# Side-chain swaps in a minibinder for a Bradyrhizobium helix-turn-helix protein

The starting design is a 67-residue minibinder that lays its second and third helices against a helix-turn-helix domain-containing protein from Bradyrhizobium. Every structure and binding outcome described here is computed, not measured.

Target: MMRRANEIDGIIGANLRFYRLMREMTQEQLGLAVGLSFQQIQKYEKALNRVAVSTLLDISKALDIPMVLFWTERQSAQSVTLEGREAQLPDAF

Starting design: PSPAELAGMSLYERLVVFFDERAQELVAESEAQGGSDEDDDAIYSFVDRAGVVLEPVREAEERRRQQ

Modelled complex:
């Protein structure tokens, strides 16, 4: 299979972070919901590891977001950084 | 989704439901057969192509709503 592997992993990681923050969940809370450490969630968000499809489905159910949306790039408003809030939240949070 | 729920949804929302249901079916079929890296890659490819279809539909609907 030929693909844009690092580009796709980056899109998924950004969406994972976006939807997790939209649900007001920490990386630890999401990890507990799907049986993963917060360190593994952090690696996914930084696109350091490829997310197995079954794991991404579990994450999508925990966040209540259709799995297919993790592959779609969002507009600036959808990529909410919450600059003030994000600056106050540590990466592991 | 029920016919009533579909009637209240935009084209974008209907396509999201369609692609999401198909992706879930593909995951379930793969797991029922033990799973494999090839199945995972195929599902990634399917959902990537779905995203390519979804993006222009979403953009067109956003332009319409802003008018």
């Amino acid at each position: 299979m030929m693909r844009r592997a690092n580009e796709i992993d980056g899109i998924i990681g950004a969406n994972l972070r976006f939807y997790r923050l939209m649900r007001e969940m920490t990386q630890e809370q999401l990890g507990l919901a799907v049986g993963l450490s917060f360190q593994q969630i952090q690696k996914y968000e930084k696109a350091l590891n490829r997310v197995a499809v079954s794991t991404l489905l579990d994450i999508s159910k925990a966040l209540d977001i259709p799995m297919v949306l993790f592959w779609t790039e969002r507009q600036s408003a959808q990529s909410v950084t919450l600059e003030g809030r994000e600056a106050q939240l540590p990466d592991a949070f | 989704p029920s016919p009533a729920e579909l009637a209240g949804m935009s084209l974008y929302e209907r396509l999201v439901v369609f692609f999401d249901e198909r992706a879930q079916e593909l995951v379930a079929e793969s797991e029922a057969q033990g799973g494999s890296d090839e199945d995972d890659d195929a599902i990634y490819s399917f959902v990537d192509r779905a995203g390519v279809v979804l993006e222009p539909v979403r953009e067109a609907e956003e332009r319409r709503r802003q008018q």

From helix 2, Val16 and Asp20 meet the target's Pro66, while Gln24 and Val27 rest on its Leu57. From helix 3, Tyr44 nestles among the target's Ile8, Ile12, Arg50, Val53 and Trp71, with Ile43 and Val47 adding hydrophobic contact nearby. The binder's Asp40 and Asp41 form salt bridges with the target's Arg50, and Asp48 with its Arg4.

Each trial changes the binder residues named in its heading and is compared with the running best, initially the starting design.

## Trial 1: threonine in place of Arg58, aspartate in place of Glu62

Neither original residue touches the target steadily. The variant is expected to be a much weaker binder. The pose shifts, Thr58 grazes the target's Gln78, and Asp62 finds no partner. These contacts do not explain the loss.

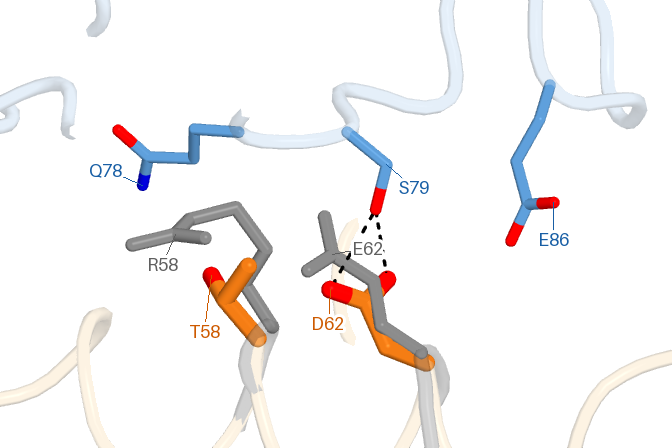
Thr58 and Asp62 near the target's Gln78, Ser79 and Glu86, with the old binder overlaid on the new pose (old side chains gray, new orange, target residues blue). The close-ups each come from a single predicted structure, whose polar contacts are dashed; the discussion ignores those that don't recur across predictions.

## Trial 2: alanine in place of Ser45, glutamine in place of Val52

Both original residues in helix 3 lack steady target contact. The pair is predicted to strengthen binding and enters the running best. In a shifted pose, Gln52 hydrogen-bonds to the backbone of the target's Met1, Asp48 pairs with its Arg3, and Ala45 has no steady contact. Glutamine's amide may help, though neither swap is tested alone.

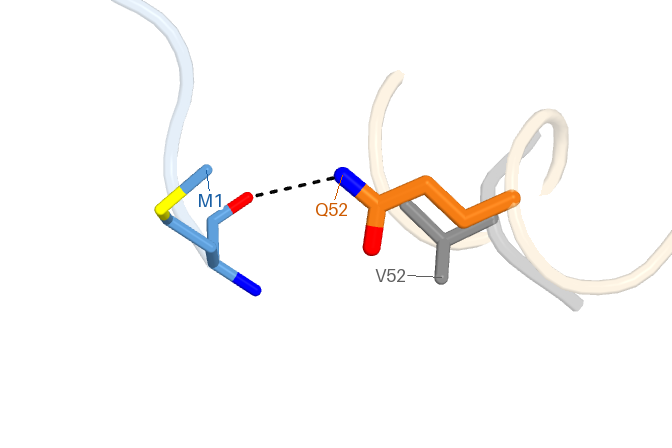
Glutamine in place of Val52, beside the target's Met1.

## Trial 3: leucine in place of Tyr12, glutamine in place of Arg58

Tyr12 brushes the target's Leu69, and Arg58 its Gln75. The result is a poorer predicted binder. Leu12 loses contact, Gln58 only skims the target's Thr72 and Arg74, and Asp20 leaves its Val68. Weaker packing along helix 2 may contribute.

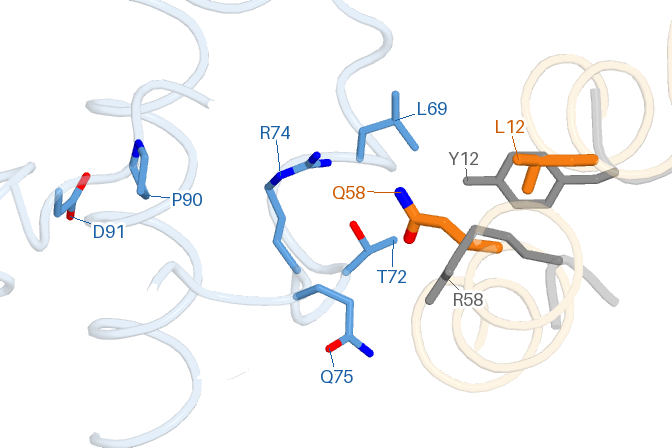
Leu12 and Gln58 with the target's Leu69, Thr72, Arg74 and Gln75.

## Trial 4: alanine in place of Val16, glutamate in place of Asp20

Val16 sits against the target's Pro66, Leu69 and Phe93; Asp20 touches its Pro66 and Val68 and hydrogen-bonds to the Met67 backbone. The swaps are predicted to weaken binding. Glu20 adds a hydrogen bond to the target's Val68 backbone, but Ala16 hardly reaches the surface. Lost hydrophobic packing probably outweighs the gain.

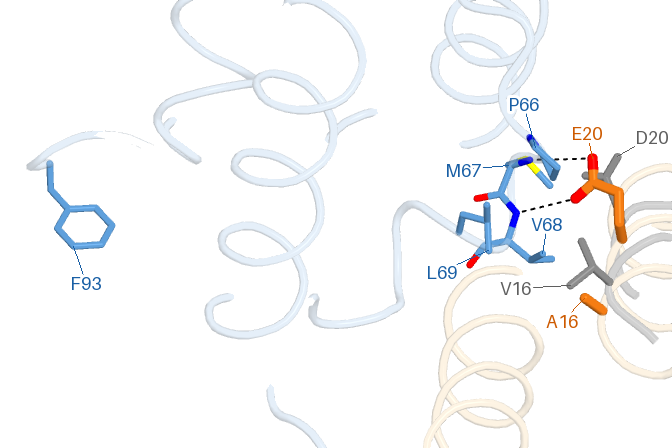
Ala16 and Glu20 with the target's Pro66, Met67, Val68 and Leu69.

## Trial 5: tyrosine in place of Val16, phenylalanine in place of Asp40

Val16 covers the target's Pro66, Leu69 and Phe93, while Asp40 touches its Val53 and hydrogen-bonds to that backbone. This design is a far poorer predicted binder, with no reliable placement on the target. The rings may be too bulky, and phenylalanine cannot replace aspartate's hydrogen bond.

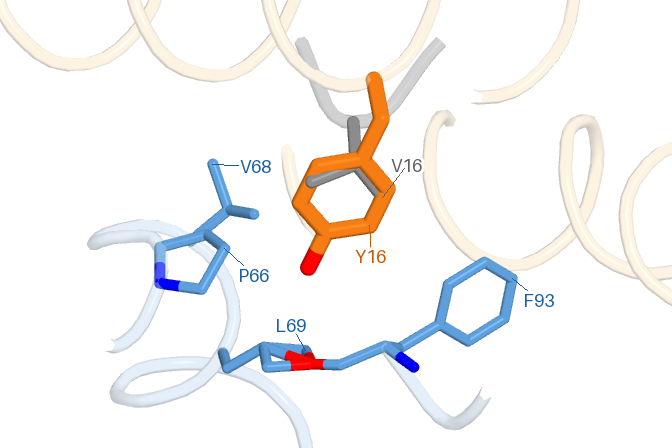
Tyrosine in place of Val16, with the target's Pro66, Val68, Leu69 and Phe93.

## Trial 6: alanine in place of Gly51, aspartate in place of Glu59

Gly51 only grazes the target's Thr72, and Glu59 has no steady partner. The variant is expected to be a much stronger binder and becomes the running best. Ala51 settles against the target's Trp71 and Thr72, Asp59 hydrogen-bonds to its Gln75, and Asp48 gains packing against its Arg3 and Ile8. Alanine's methyl group plausibly fills a gap and steadies the helix, but the two swaps share the credit.

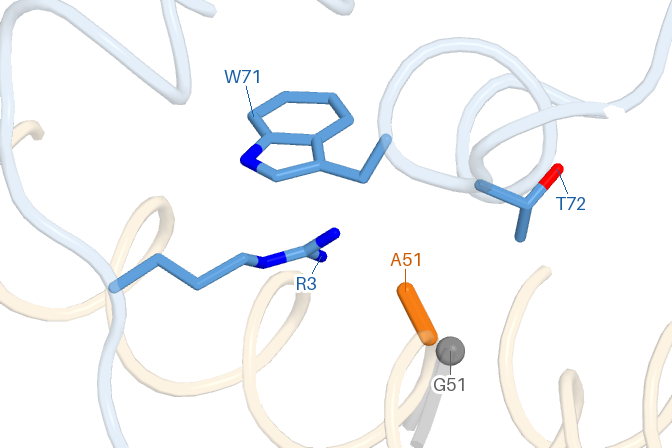
Alanine in place of Gly51, with the target's Arg3, Trp71 and Thr72.

## Trial 7: tyrosine in place of Asp48, serine in place of Asp59

Asp48 holds the target's Arg3 by a salt bridge and a backbone hydrogen bond and touches its Ile8; Asp59 bonds to its Gln75. The changes are predicted to weaken binding. Tyr48 hydrogen-bonds to the target's Arg3 and meets its Trp71, but Ser59 makes no steady contact. Glu55 also loses its salt bridge to that arginine, so lost charge pairing is a likely cost.

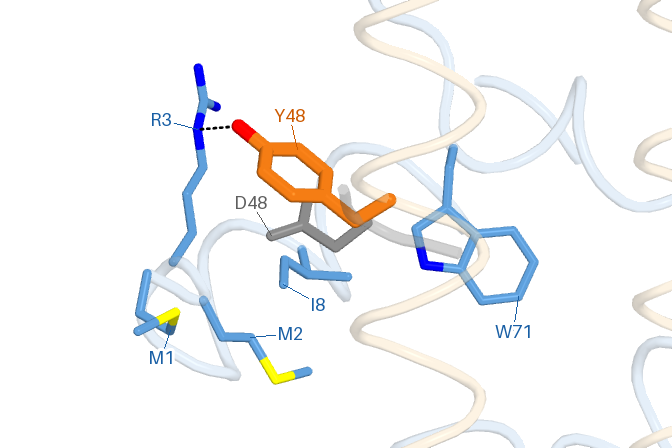
Tyrosine in place of Asp48, with the target's Arg3, Ile8 and Trp71.

## Trial 8: phenylalanine in place of Ile43, glycine in place of Tyr44

Ile43 leans on the target's Val53, and Tyr44 fills the site around its Ile8, Ile12 and Trp71 while bonding to the Val51 backbone. A much weaker binder is expected, and no dependable pose emerges. Glycine probably empties the site and loosens the helix, while phenylalanine may crowd its surroundings.

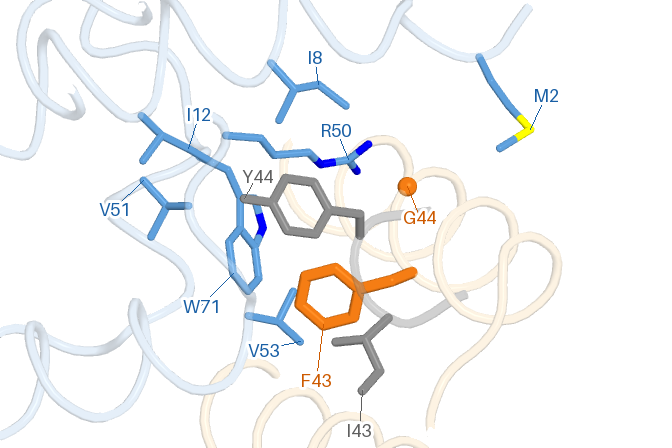
Phe43 and Gly44 with the target's Ile8, Ile12, Val53 and Trp71.

## Trial 9: proline in place of Ala51, tyrosine in place of Glu55

Ala51 touches the target's Trp71 and Thr72. Glu55 pairs with its Arg3 and bonds to the backbone of its like-charged Glu73. The variant is a poorer predicted binder. Pro51 keeps only the tryptophan contact, and Tyr55 keeps the backbone bond without the salt bridge. Proline may also distort helix 3.

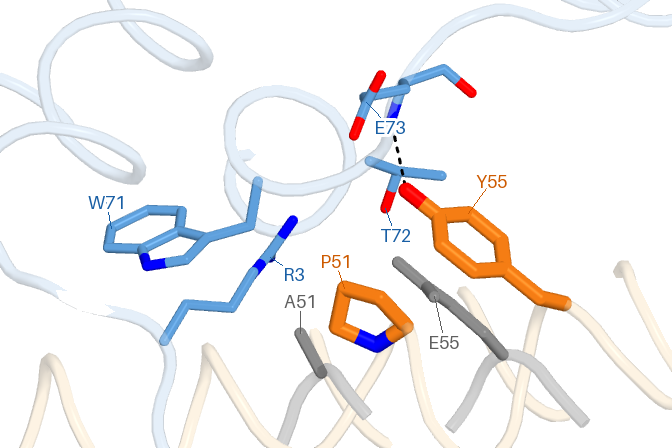
Pro51 and Tyr55 with the target's Arg3, Trp71, Thr72 and Glu73.

## Trial 10: tyrosines in place of Asp40 and Asp41

Asp40 bonds to the target's Val53 backbone, and Asp41 pairs with its Arg50. The swaps are predicted to weaken binding. Tyr40 rests on the target's Val53 and Tyr41 on its Met2, but both polar links vanish. Ring packing appears a poor substitute for them.

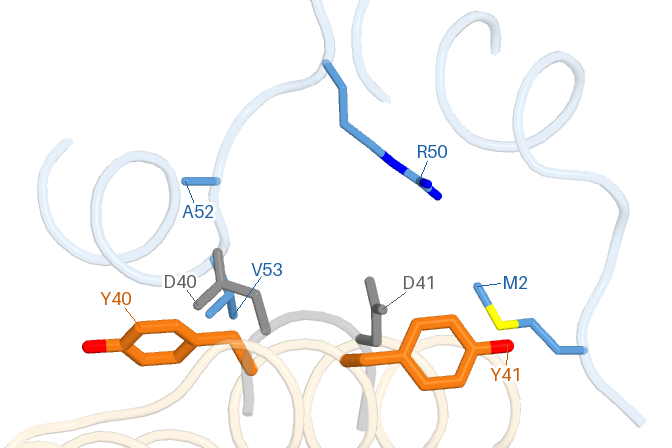
Tyr40 and Tyr41 with the target's Met2, Arg50 and Val53.

## Trial 11: lysine in place of Glu55, tyrosine in place of Arg58

Both original residues bond to the target's Glu73 backbone, and Glu55 also pairs with its Arg3. The variant is expected to be a far weaker binder and cannot be placed with confidence. Lysine may repel that arginine, although the tyrosine could also be responsible.

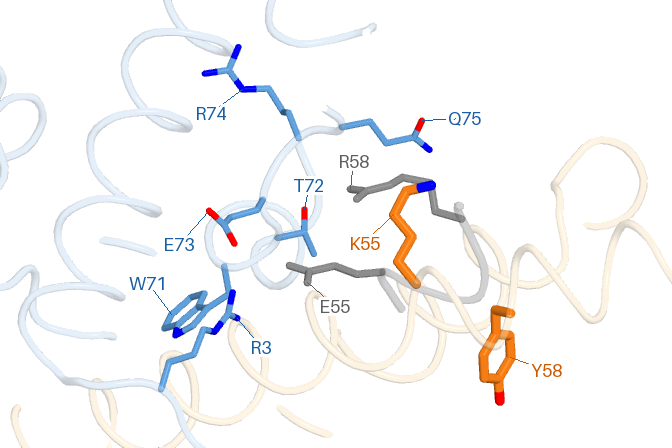
Lys55 and Tyr58 overlaid on the earlier pose, with the target's Arg3, Glu73 and Arg74.

## Trial 12: asparagine in place of Gln52, glycine in place of Asp59

Gln52 lies against the target's Met1 and Arg3, bonding to the Met1 backbone, while Asp59 holds its Gln75. This pair gives a poorer predicted binder. Asn52 keeps the bond without the packing, and Gly59 loses contact. Ala51 and Glu55 also leave the target's Thr72, perhaps because glycine loosens the helix.

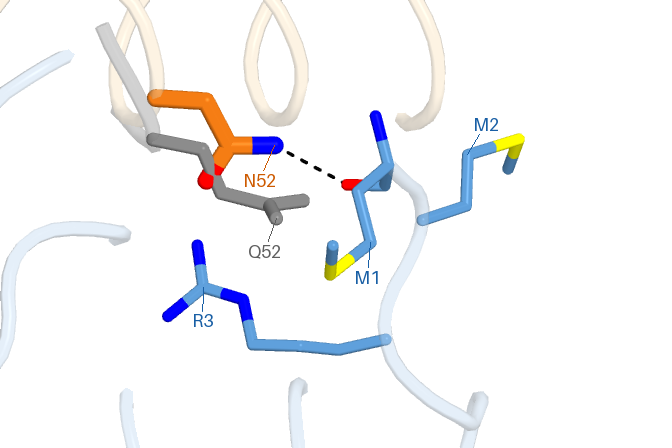
Asparagine in place of Gln52, with the target's Met1, Met2 and Arg3.

## Trial 13: tryptophan in place of Ile43, glutamate in place of Asp48

Ile43 contacts the target's Val53, and Asp48 its Arg3 and Ile8. The swaps are predicted to weaken binding greatly. Trp43 additionally reaches the target's Met67 and Trp71, but the pose shifts, Glu48 barely makes contact, and Asp40 and Asp41 lose their polar links. The larger side chains seem to unseat the helix.

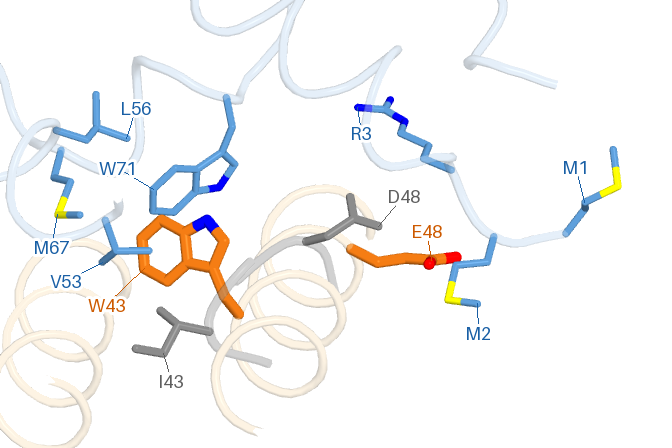
Trp43 and Glu48 with the target's Arg3, Val53, Met67 and Trp71.

## Trial 14: alanine in place of Gln52, histidine in place of Arg58

Gln52 bonds to the target's Met1 backbone, and Arg58 to its Glu73 backbone. Predicted binding is essentially unchanged, so the running best stands. Ala52 loses contact, while His58 touches and hydrogen-bonds to the target's Arg74. Either these effects cancel or the original bonds matter little.

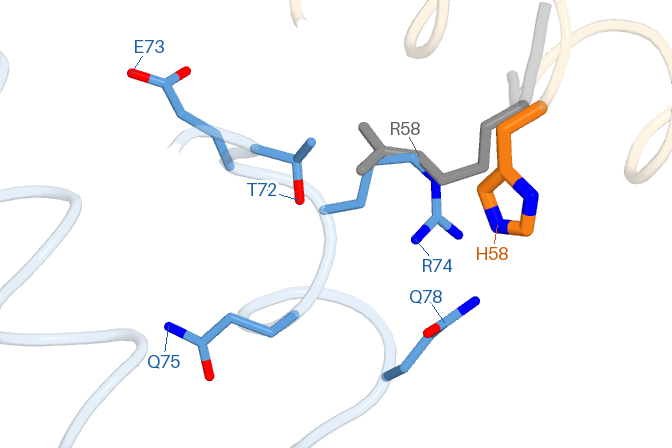
Histidine in place of Arg58, with the target's Glu73, Arg74 and Gln75.

## Trial 15: histidine in place of Ile43, glutamate in place of Asp48

Ile43 rests on the target's Val53, while Asp48 grips its Arg3. The result is a much poorer predicted binder. His43 retains the valine contact, but Glu48 only skims the target's Arg3, Ile8 and Trp71. Glutamate's extra length may spoil the salt bridge, and polar histidine may suit the hydrophobic surface poorly.

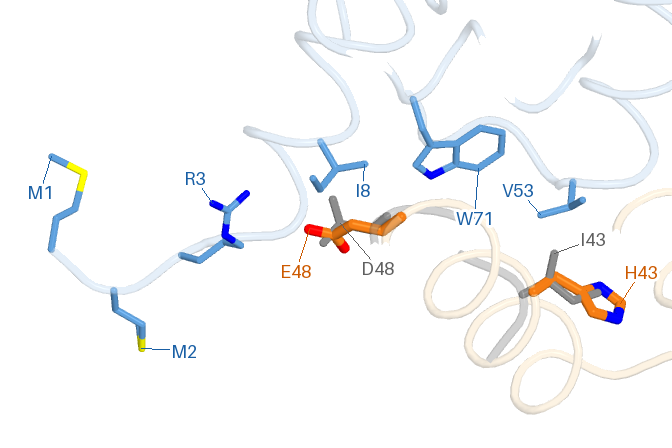
His43 and Glu48 with the target's Arg3, Ile8, Val53 and Trp71.

## Trial 16: methionine in place of Val16, leucine in place of Ala23

Val16 touches the target's Pro66 and Leu69, and Ala23 brushes its Met67. The variant is expected to be a weaker binder. Met16 adds the target's Val68 and Phe93, and Leu23 presses on its Met67, yet Gln24 leaves its Leu57 and Glu55 loses its salt bridge. The added bulk may disturb the fit elsewhere.

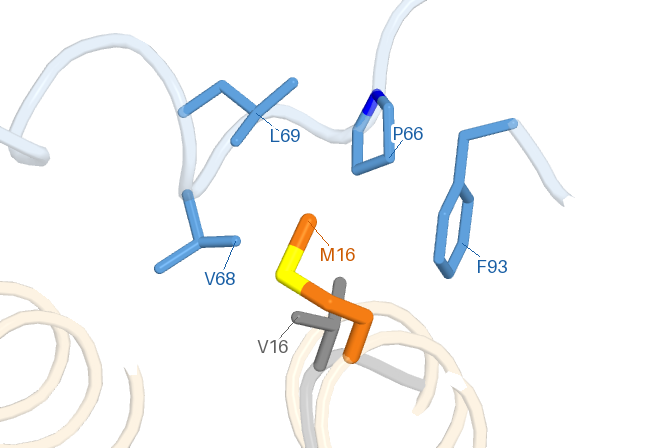
Methionine in place of Val16, with the target's Pro66, Val68, Leu69 and Phe93.

## Trial 17: leucine in place of Val27, valine in place of Leu54

Val27 lies on the target's Val53 and Leu57, and Leu54 on its Val68. The design is about as good a predicted binder as the running best, which stays. Leu27 adds the target's Ser54, while Val54 only grazes its Thr72. Gained and lost packing may balance.

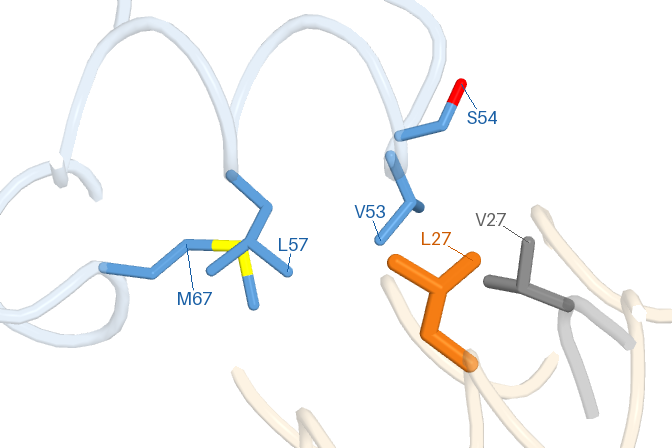
Leucine in place of Val27, with the target's Val53, Ser54 and Leu57.

## Trial 18: arginine in place of Tyr44, asparagine in place of Gln52

Tyr44 occupies the site around the target's Ile8, Ile12 and Trp71, and Gln52 holds its Met1. Predicted binding hardly moves, and neither swap is kept. Asn52 loses contact. Arg44 gives up the target's isoleucines but retains its Val53, Trp71 and the Val51 backbone bond. A new salt bridge to the target's Asp9 may compensate, despite the like charge of its nearby Arg50.

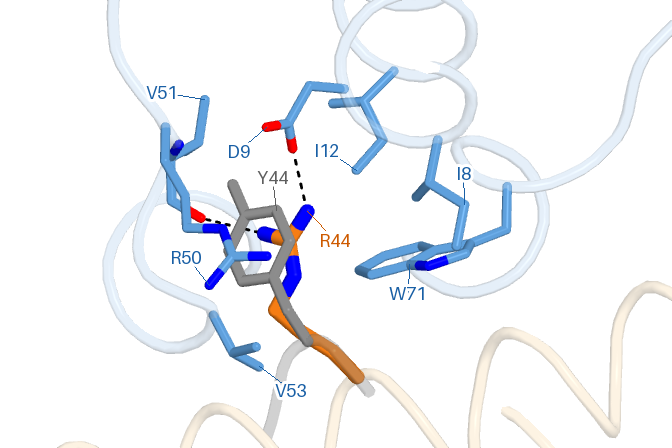
Arginine in place of Tyr44, with the target's Asp9, Arg50, Val51 and Trp71.

## Trial 19: tyrosine in place of Asp48, lysine in place of Arg58

Asp48 pairs with the target's Arg3, and Arg58 bonds to its Glu73 backbone. These swaps are predicted to weaken binding. Tyr48 lies against the target's Arg3, Ile8 and Trp71, while Lys58 just brushes its Gln75. Glu55's salt bridge disappears too, again suggesting that the target's arginine needs an acidic partner.

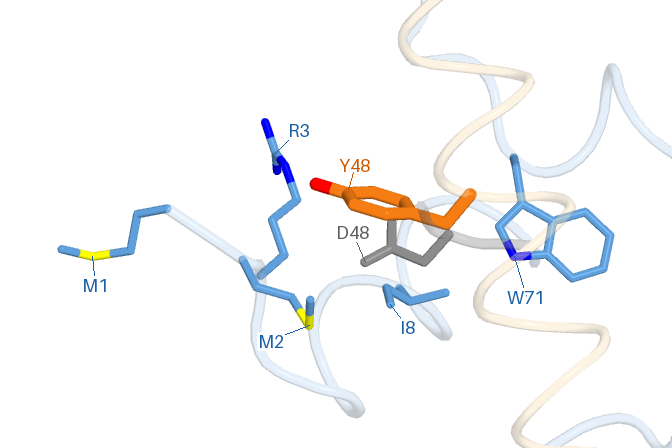
Tyrosine in place of Asp48, with the target's Arg3, Ile8 and Trp71.

## The final design

The overall best comes from trial 6 and carries Ala45, Ala51, Gln52 and Asp59. It is expected to be a much stronger binder than the starting design, and its modelled interface is confident.

Final design: PSPAELAGMSLYERLVVFFDERAQELVAESEAQGGSDEDDDAIYAFVDRAAQVLEPVRDAEERRRQQ

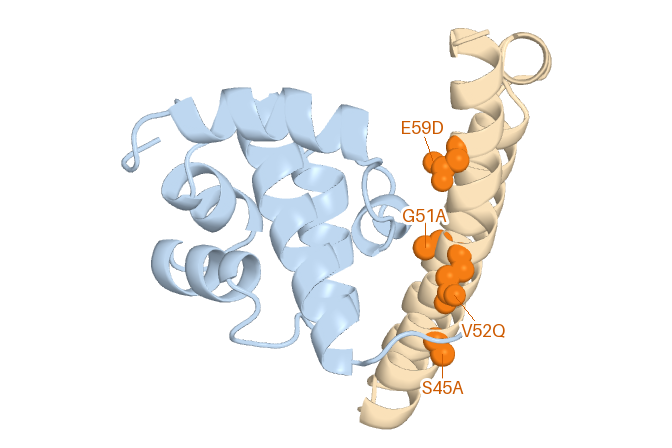
The final complex, with the target pale blue, the binder pale orange and the side chains that differ from the start as orange spheres.

## What the target wants from a binder

Because all swaps come in pairs, preferences at single positions are inferences. The predictions favor a long or aromatic side chain at binder position 44 that covers the target's Val53 and Trp71 and bonds to its Val51 backbone, as tyrosine and arginine both do. Around it, they favor compact hydrophobic residues: Ile43 against the target's Val53, Val47 and Ala51 against its Trp71, and Val16 against its Pro66 and Leu69.

For polar contacts, they favor short acidic side chains: Asp40 at the target's Val53 backbone, Asp41 at its Arg50, Asp48 at its Arg3 and Asp59 at its Gln75. Glu55 supports the Arg3 pairing, though designs can lose that bridge at little predicted cost. Binder positions 27, 52 and 54 appear more tolerant.

The predictions disfavor rings at binder positions 40, 41, 43 and 48, glutamate at 48, lysine or tyrosine at 55, marked size changes at 16, and glycine or proline within helix 3. Extra packing tends not to help when it costs the surrounding polar contacts.